Engineer: The site on this Robiginitalea response regulator poses a mixed chemical problem: a binder has to cover exposed hydrophobic side chains on a helix while accommodating the charged residues around them.

The target sequence is: MISPAKPTQDNPPSPPRSILLVDDDEMSLFVNRVVVRRTFPDATVSQLLSAGDALEQLLDPGKTLPDLLIMDVNMPVMDAWDFMEALSGAERDLSGMKLYFLTAEVQPSDQARIEKYDLQDAMRVKPLSEAMLAEMVH

The starting nanobody is: QVQLVESGGGLVRPGGSLRLSCAASGSSSRFDLMGWYRQAPGKQRELVARILGNGEPDYADSVKGRFTISRDNAKNAVYLQMNSLKPEDTAVYYCNATTRENPDDEYWGQGTQVTVSS

Modelled complex:
């Protein structure tokens, strides 16, 4: 070893211990898992194929929240906006969880919804990268 | 024992072209994801391009339109055609691969140097 700890300001935050990936595309989940595991090798990574399953898990008081949730914007049945509407009505305290949305492109038509749910800093454009993940945990 | 071996690096003038190759040895299995990363001195390693088994590619914004990734599944190989090279493309380029069956078992090459200089 053995560097002593560096002074603050540049101390990295603790890496997330649990990460949930939500995307209806199995290949996207595979690719994103690879990037996440490369960036946070000690994290437990879980994957779900639908926003509805994610919502059910998040609202179950018997289940621990992930430290980081990364969700695709466009999914069938329940998209990101339907998910946020349902989540906004829930009573569970979600303050320990960071939430990010992945999209191929932020459309102008999305701006009102981004503002409604205060997601200006939560939107990310694909592909998922190590640098992007490092930003998410700050 | 799987090994990834990069080749095709070198010194080139700005505006020039290089083609990187990476071949896997020691495995008969097709990789579901192969790609190229690069690391310049003093910088973190960054994605350049990656390609799925079906040929679907993704590119970093900084290389779109200049670089093309392709693969040969029969040879377990991946290629990076780099055109219109700029000094900021100077880096060690690393090949990377993994499978869906063992997504936590990534393979990395030892890297090949690309230098773009007058």
């Amino acid at each position: 070893m053995i560097s002593p700890a560096k002074p603050t300001q540049d101390n990295p935050p603790s890496p997330p211990r649990s990460i949930l990936l939500v995307d209806d595309d199995e290949m996207s989940l595979f690719v994103n898992r690879v990037v996440v595991r490369r960036t946070f090798p000690d994290a437990t990574v879980s994957q779900l194929l639908s926003a509805g399953d994610a919502l059910e898990q998040l609202l179950d008081p018997g289940k621990t929240l992930p430290d980081l949730l990364i969700m695709d914007v466009n999914m069938p049945v329940m998209d990101a906006w339907d998910f946020m509407e349902a989540l906004s009505g829930a009573e569970r305290d979600l303050s320990g969880m960071k939430l990010y949305f992945l999209t191929a492109e932020v459309q102008p038509s999305d701006q009102a919804r981004i503002e409604k749910y205060d997601l200006q800093d939560a939107m990310r454009v694909k592909p998922l990268s190590e640098a992007m993940l490092a930003e998410m945990v700050h | 024992q799987v090994q990834l071996v990069e080749s095709g690096g070198g010194l080139v003038r700005p505006g020039g072209s290089l083609r990187l190759s990476c071949a896997a040895s020691g495995s008969s299995s097709r990789f579901d994801l192969m790609g190229w990363y690069r690391q310049a001195p003093g910088k973190q390693r960054e994605l350049v391009a990656r390609i799925l088994g079906n040929g679907e590619p993704d590119y970093a914004d900084s290389v779109k339109g200049r670089f093309t990734i392709s693969r040969d599944n029969a040879k377990n190989a991946v290629y990076l055609q780099m055109n219109s090279l700029k000094p900021e493309d100077t880096a060690v380029y690393y090949c990377n691969a993994t499978t869906r069956e063992n997504p936590d078992d990534e393979y990395w090459g030892q890297g090949t140097q690309v230098t773009v200089s007058s």

Analyst: The structures, and the verdicts on whether binding rises, falls or holds, are all computed rather than measured. Numbering runs sequentially along each chain, with no antibody scheme. Each round makes substitutions in the best nanobody so far, the template.

Engineer: Does changing Leu33 to Phe, Thr99 to Tyr and Arg100 to Leu improve complementarity with the target?

Analyst: No, predicted binding worsens greatly. In the template, Leu33 in CDR1 rests against target Phe30 and Val31. In CDR3, Thr99 grazes Phe30, while Arg100 pairs with target Glu26 and lies along Met27 and Phe30. The variant has no reliable binding pose. Losing the charge pair or crowding the helix with rings could each contribute.

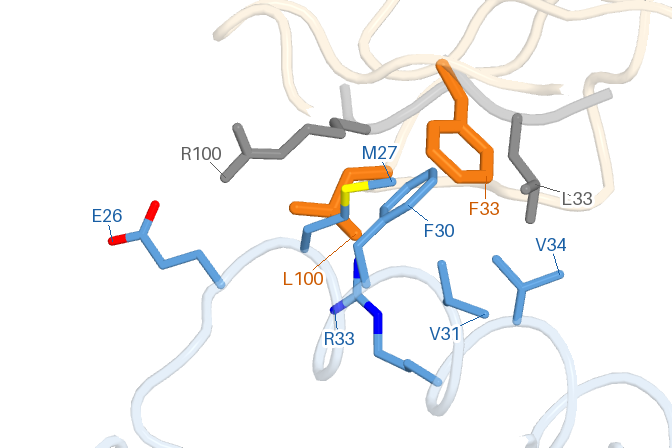
Arg100 to Leu and Leu33 to Phe near target Glu26, Met27, Phe30 and Val31, with old side chains gray, new ones orange and target residues blue. Here and below, any dashes link polar atoms that lie close in one sampled model; the text counts only contacts that most of the models share.

Engineer: What happens to binding when the nanobody carries Gly53 to Leu?

Analyst: It is predicted to improve, and this becomes the template. Neither residue at this CDR2 position keeps a steady contact with the target, so contacts don't explain the gain. Replacing flexible glycine may steady the loop.

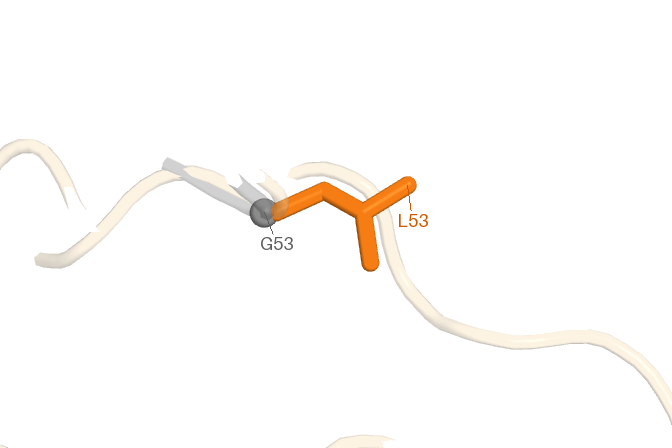
Gly53 to Leu, with no target residue close enough to draw.

Engineer: State whether Leu52 to Asn with Pro103 to Ala is favourable or unfavourable for binding.

Analyst: Strongly unfavourable in the prediction. Leu52 in CDR2 brushes target Met27 and Val31, and Pro103 in CDR3 sits against target Phe30 and Arg33. The variant cannot be placed with confidence. Both substitutions remove hydrocarbon near the helix, and losing proline may also loosen the loop.

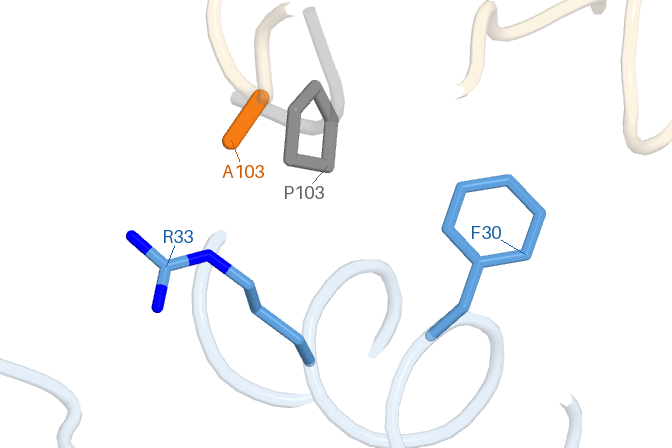
Pro103 to Ala, overlaid on the template's pose, beside target Phe30 and Arg33.

Engineer: Is the combination of Asp58 to Trp, Thr99 to Tyr and Glu106 to Tyr deleterious?

Analyst: Yes, it is predicted to be severely so. Asp58 in CDR2 meets target Pro127, Thr99 skims target Phe30, and Glu106 in CDR3 touches target Val34 and forms a salt bridge with Arg38. No dependable pose remains, perhaps because three large rings arrive and that bridge can no longer form.

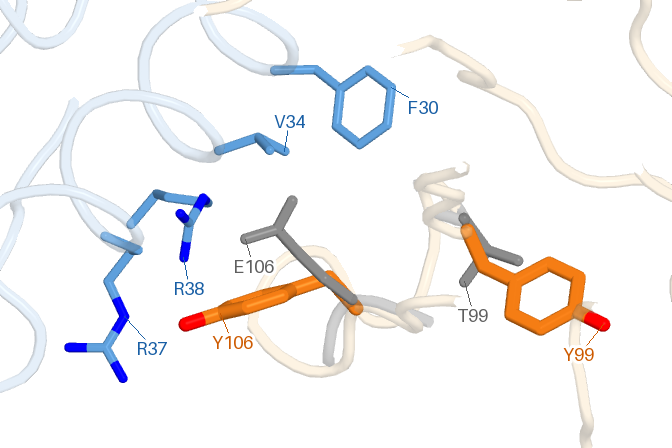
Glu106 to Tyr and Thr99 to Tyr, with target Phe30, Val34, Arg37 and Arg38.

Engineer: Can you tell me whether Leu33 to Met, Asp58 to Ser and Thr99 to Ser together improve or worsen binding?

Analyst: They worsen predicted binding sharply. These positions face target Phe30 and Val31, Pro127, and the edge of Phe30, respectively. The substitutions look mild, yet the variant's placement is too uncertain to show new contacts or single out a cause.

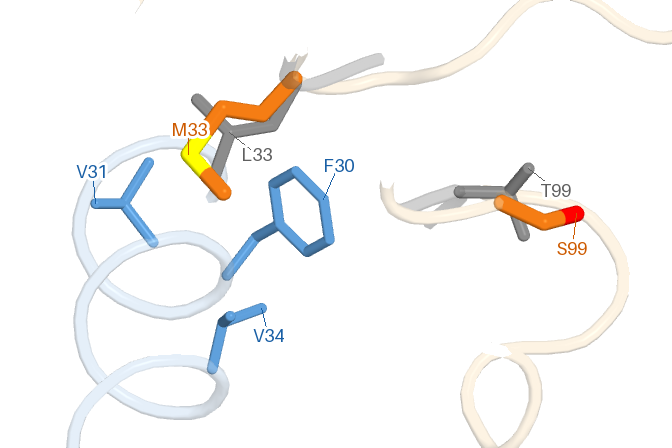
Leu33 to Met and Thr99 to Ser, overlaid on the template's pose, near target Phe30, Val31 and Val34.

Engineer: Is the interaction likely to be reinforced by Glu56 to Arg, Asn96 to Asp and Glu101 to Arg?

Analyst: Yes, the prediction has it reinforced, and all three enter the template. Glu56 in CDR2 has no steady partner, whereas Arg56 forms a salt bridge with target Asp25 and a hydrogen bond with Ser28. In CDR3, Asn96 only grazes target Arg38, whereas Asp96 forms a salt bridge with it. Position 101 makes no lasting contact either way.

Elsewhere, binder Tyr37 gains a hydrogen bond to target Glu130, and binder Arg50 gains one to the backbone of target Leu128, while some packing against target Arg33, Val34 and Arg38 goes. Better charge matching plausibly explains the gain, though no substitution is isolated.

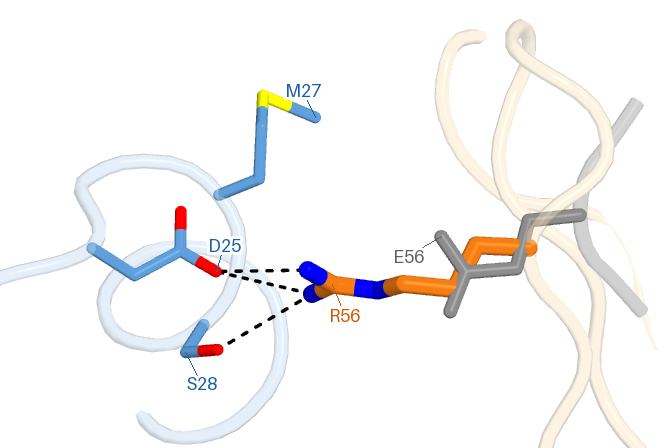
Glu56 to Arg, with target Asp25, Met27 and Ser28.

Engineer: Does Arg50 to Gly with Asp58 to Glu improve complementarity?

Analyst: No, computed binding falls steeply. Arg50 in CDR2 both covers target Val31 and bonds to the Leu128 backbone, while Asp58 adjoins target Pro127. No trustworthy pose emerges. Glycine has no side chain to take arginine's place, making it the likelier culprit.

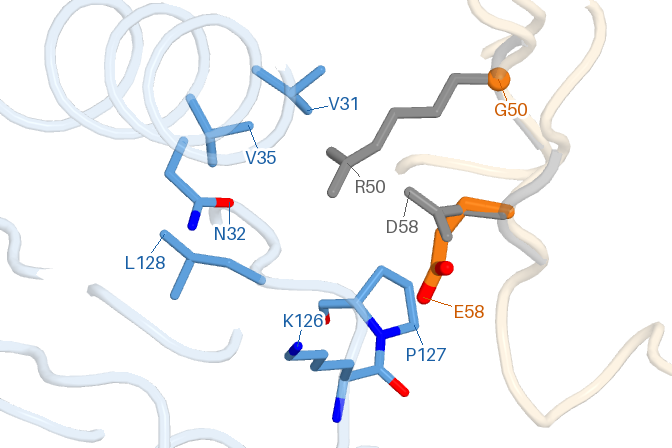
Arg50 to Gly and Asp58 to Glu, overlaid on the template's pose, near target Val31, Pro127 and Leu128.

Engineer: What happens when the binder carries Asp58 to Glu and Glu106 to Asp?

Analyst: Predicted binding stays about level, so the template is unchanged. Glu58 keeps the contact with target Pro127, and Asp106 pairs with target Arg37 as well as Arg38. Other contacts come and go, including the loss of binder Arg56's hydrogen bond to target Ser28, so gains and losses may cancel.

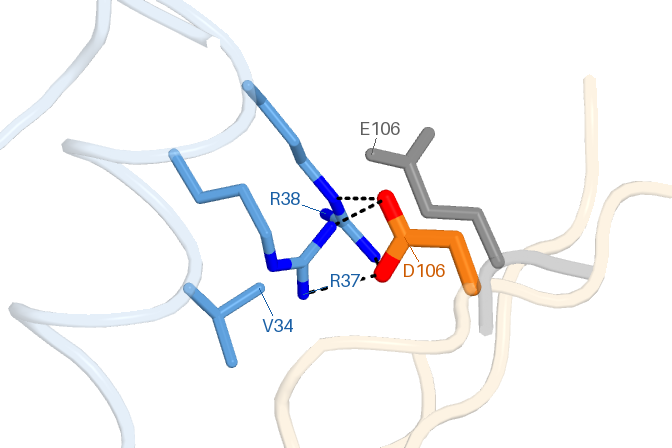
Glu106 to Asp, with target Val34, Arg37 and Arg38.

Engineer: State whether Thr99 to Leu is favourable or unfavourable.

Analyst: Neither; it looks neutral in the prediction and is not kept. Both side chains only skim target Phe30, so extra hydrocarbon probably finds little to cover. Binder Glu106 loses its salt bridge to target Arg38 without evident cost.

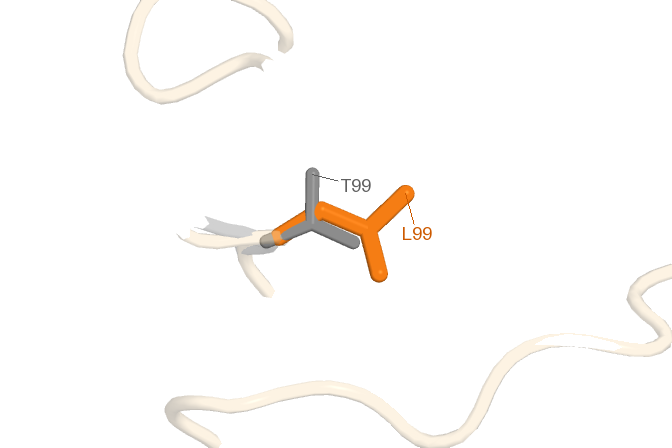
Thr99 to Leu, with no target residue near enough to show.

Engineer: Is Arg56 to Lys with Asp96 to Gly deleterious?

Analyst: Yes, the predicted loss is large. The template's residues form salt bridges with target Asp25 and Arg38, respectively, and the variant has no credible pose. Lysine keeps the charge but lacks arginine's broad hydrogen-bonding head, while glycine removes the acid and adds flexibility. Either could matter.

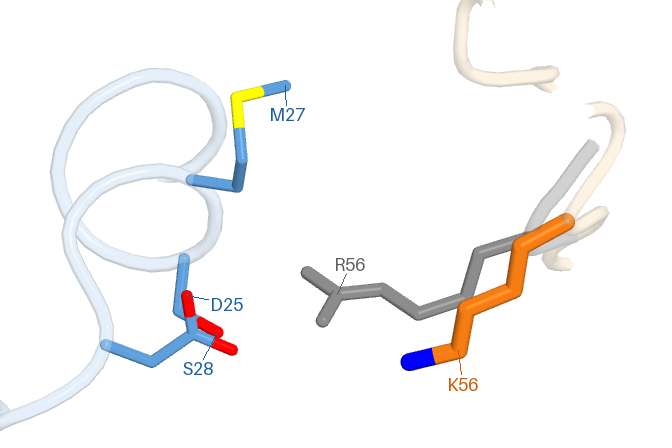
Arg56 to Lys, with target Asp25, Met27 and Ser28.

Engineer: Can you tell me whether Asp32 to Asn with Leu33 to Asn improves or worsens binding?

Analyst: It greatly worsens modelled binding. Both CDR1 residues lie against target Phe30, and Leu33 also meets Val31. The variant's position is unresolved. A polar amide at 33 probably suits that greasy surface poorly, though losing the charge at 32 may contribute.

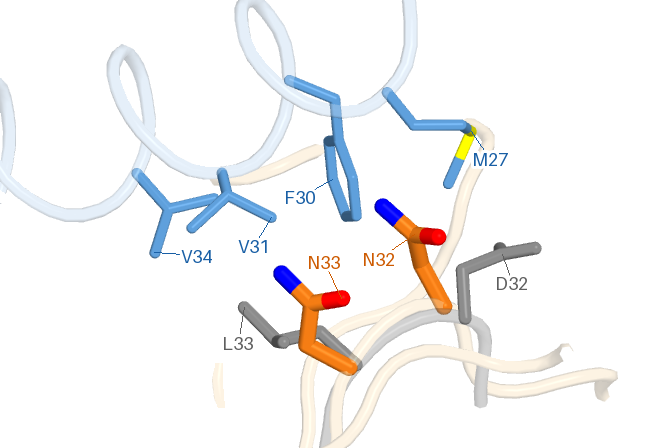
Leu33 to Asn and Asp32 to Asn, overlaid on the template's pose, near target Met27, Phe30, Val31 and Val34.

Engineer: Is the interaction likely to be reinforced by Leu33 to Met and Asp58 to Asn?

Analyst: No, it is predicted to be badly undermined. Met33 keeps target Phe30 and Val31 and also reaches Val34, but Asn58 lets go of target Pro127. Although CDR3 gains some packing, binder Arg50 loses its bond to target Leu128, and binder Leu52 comes off Phe30 and Val31. The extra reach seems not to repay a looser CDR2.

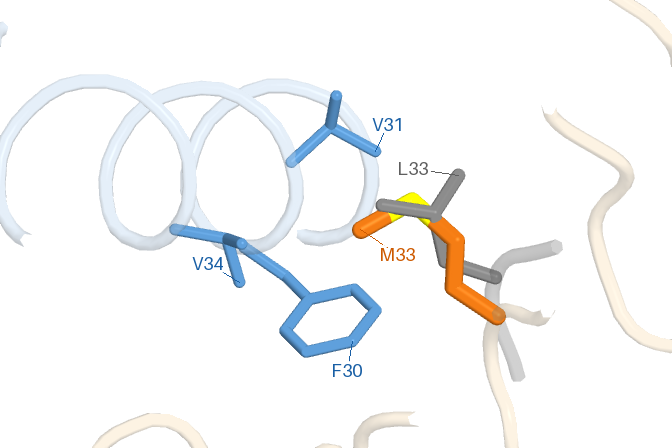
Leu33 to Met, with target Phe30, Val31 and Val34.

Engineer: Does Thr98 to Asp improve complementarity?

Analyst: No, this substitution alone makes predicted binding far worse. Thr98 in CDR3 touches target Phe30 and hydrogen-bonds to Arg38. An acid might seem a natural partner for that arginine, but no reliable pose results. Burying a charge beside the phenyl ring probably costs too much.

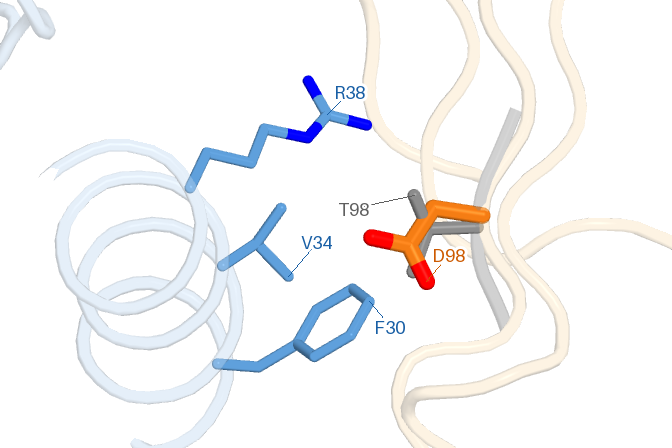
Thr98 to Asp, overlaid on the template's pose, with target Phe30, Val34 and Arg38.

Engineer: What happens with Arg56 to Glu and Arg100 to Pro?

Analyst: Binding is expected to deteriorate sharply. These arginines pair with target Asp25 and Glu26, and Arg100 also covers Met27 and Phe30. The variant cannot be confidently positioned. Both charge pairs are forfeited, and proline may distort CDR3.

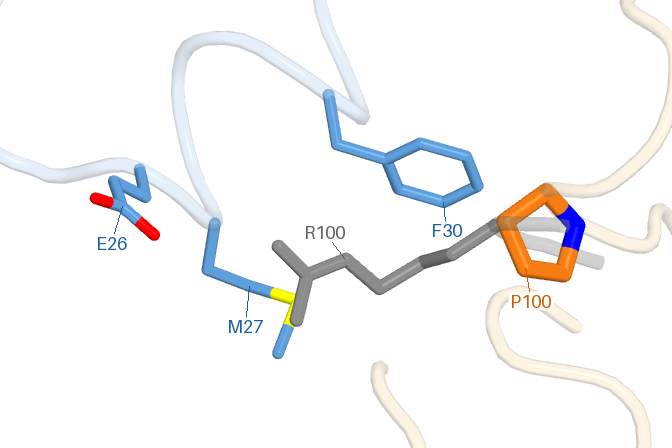
Arg100 to Pro, with target Glu26, Met27 and Phe30.

Engineer: State whether Leu33 to Phe, Tyr59 to Leu and Asp96 to Ser are favourable or unfavourable together.

Analyst: Highly unfavourable, as computed. Leu33 covers target Phe30 and Val31, Tyr59 in CDR2 brushes target Pro127, and Asp96 pairs with target Arg38. With no dependable pose for the variant, crowding at 33 and the missing acid at 96 are only possible explanations.

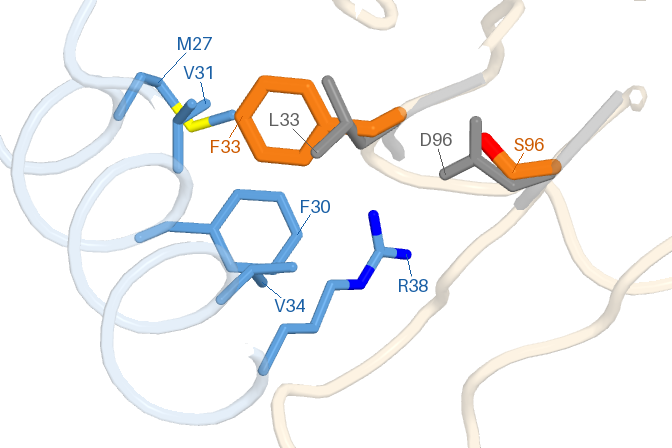
Leu33 to Phe and Asp96 to Ser, overlaid on the template's pose, near target Phe30, Val31 and Arg38.

Engineer: Is Asp58 to Glu with Thr98 to Val deleterious?

Analyst: No, it is predicted to be advantageous, and both are kept. Val98 gives up threonine's hydrogen bond to target Arg38 but holds Phe30 and adds Val34. Glu58 stays against target Pro127, now joined by the binder's framework Leu47. Valine is threonine's nonpolar near-twin in shape, so this round and the aspartate result suggest a hydrophobic preference at 98, although Glu58 may share the credit.

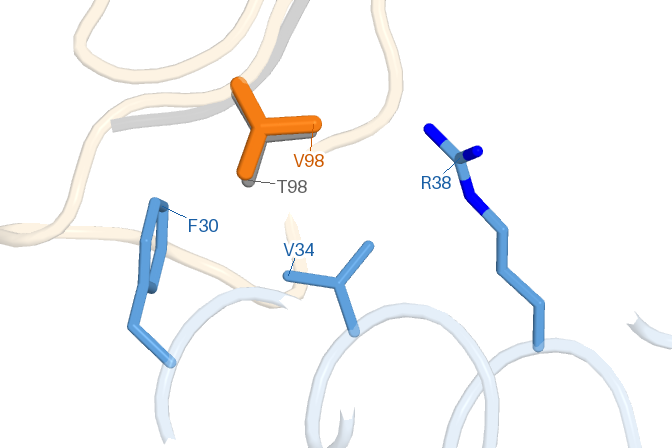
Thr98 to Val, with target Phe30, Val34 and Arg38.

Engineer: Which design is best overall?

Analyst: That template, which is predicted to bind far better than the start, with a confidently modelled interface. It carries Gly53 to Leu, Glu56 to Arg, Asp58 to Glu, Asn96 to Asp, Thr98 to Val and Glu101 to Arg.

Its sequence is: QVQLVESGGGLVRPGGSLRLSCAASGSSSRFDLMGWYRQAPGKQRELVARILLNGRPEYADSVKGRFTISRDNAKNAVYLQMNSLKPEDTAVYYCDAVTRRNPDDEYWGQGTQVTVSS

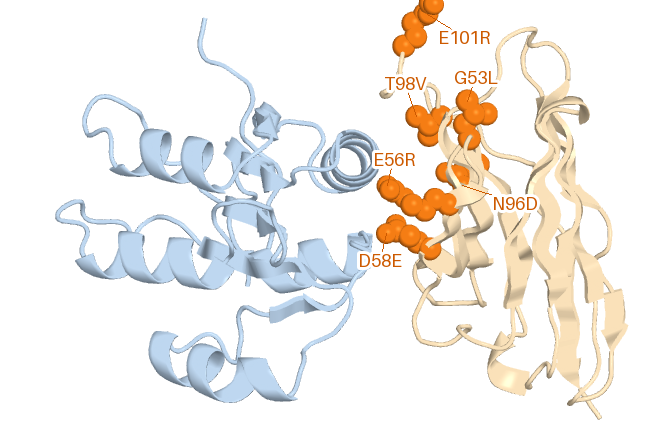
The whole final complex, with the target pale blue, the binder pale orange and side chains that differ from the start as orange spheres.

Engineer: What does this target want from a binder?

Analyst: The predictions favour a nonpolar centre, with binder Leu33, Leu52, Val98 and Pro103 covering the patch formed by target Met27, Phe30, Val31 and Val34, helped by binder Asp32 and Arg100. Around it they favour matched charges: Arg56 for target Asp25, Asp96 for target Arg38, and Asp104 for target Arg33 and Arg37. Alongside, binder Arg50 and Tyr37 hydrogen-bond to target Leu128 and Glu130, while Leu47 and an acid at 58 meet target Pro127. Leucine is also preferred over glycine at binder position 53, without steady contact.

They disfavour aspartate at 98 most clearly. Every variant replacing binder Leu33, Arg50, Arg56, Asp96 or Arg100 also fares far worse, but always alongside other substitutions, so the case for preserving each is suggestive rather than isolated.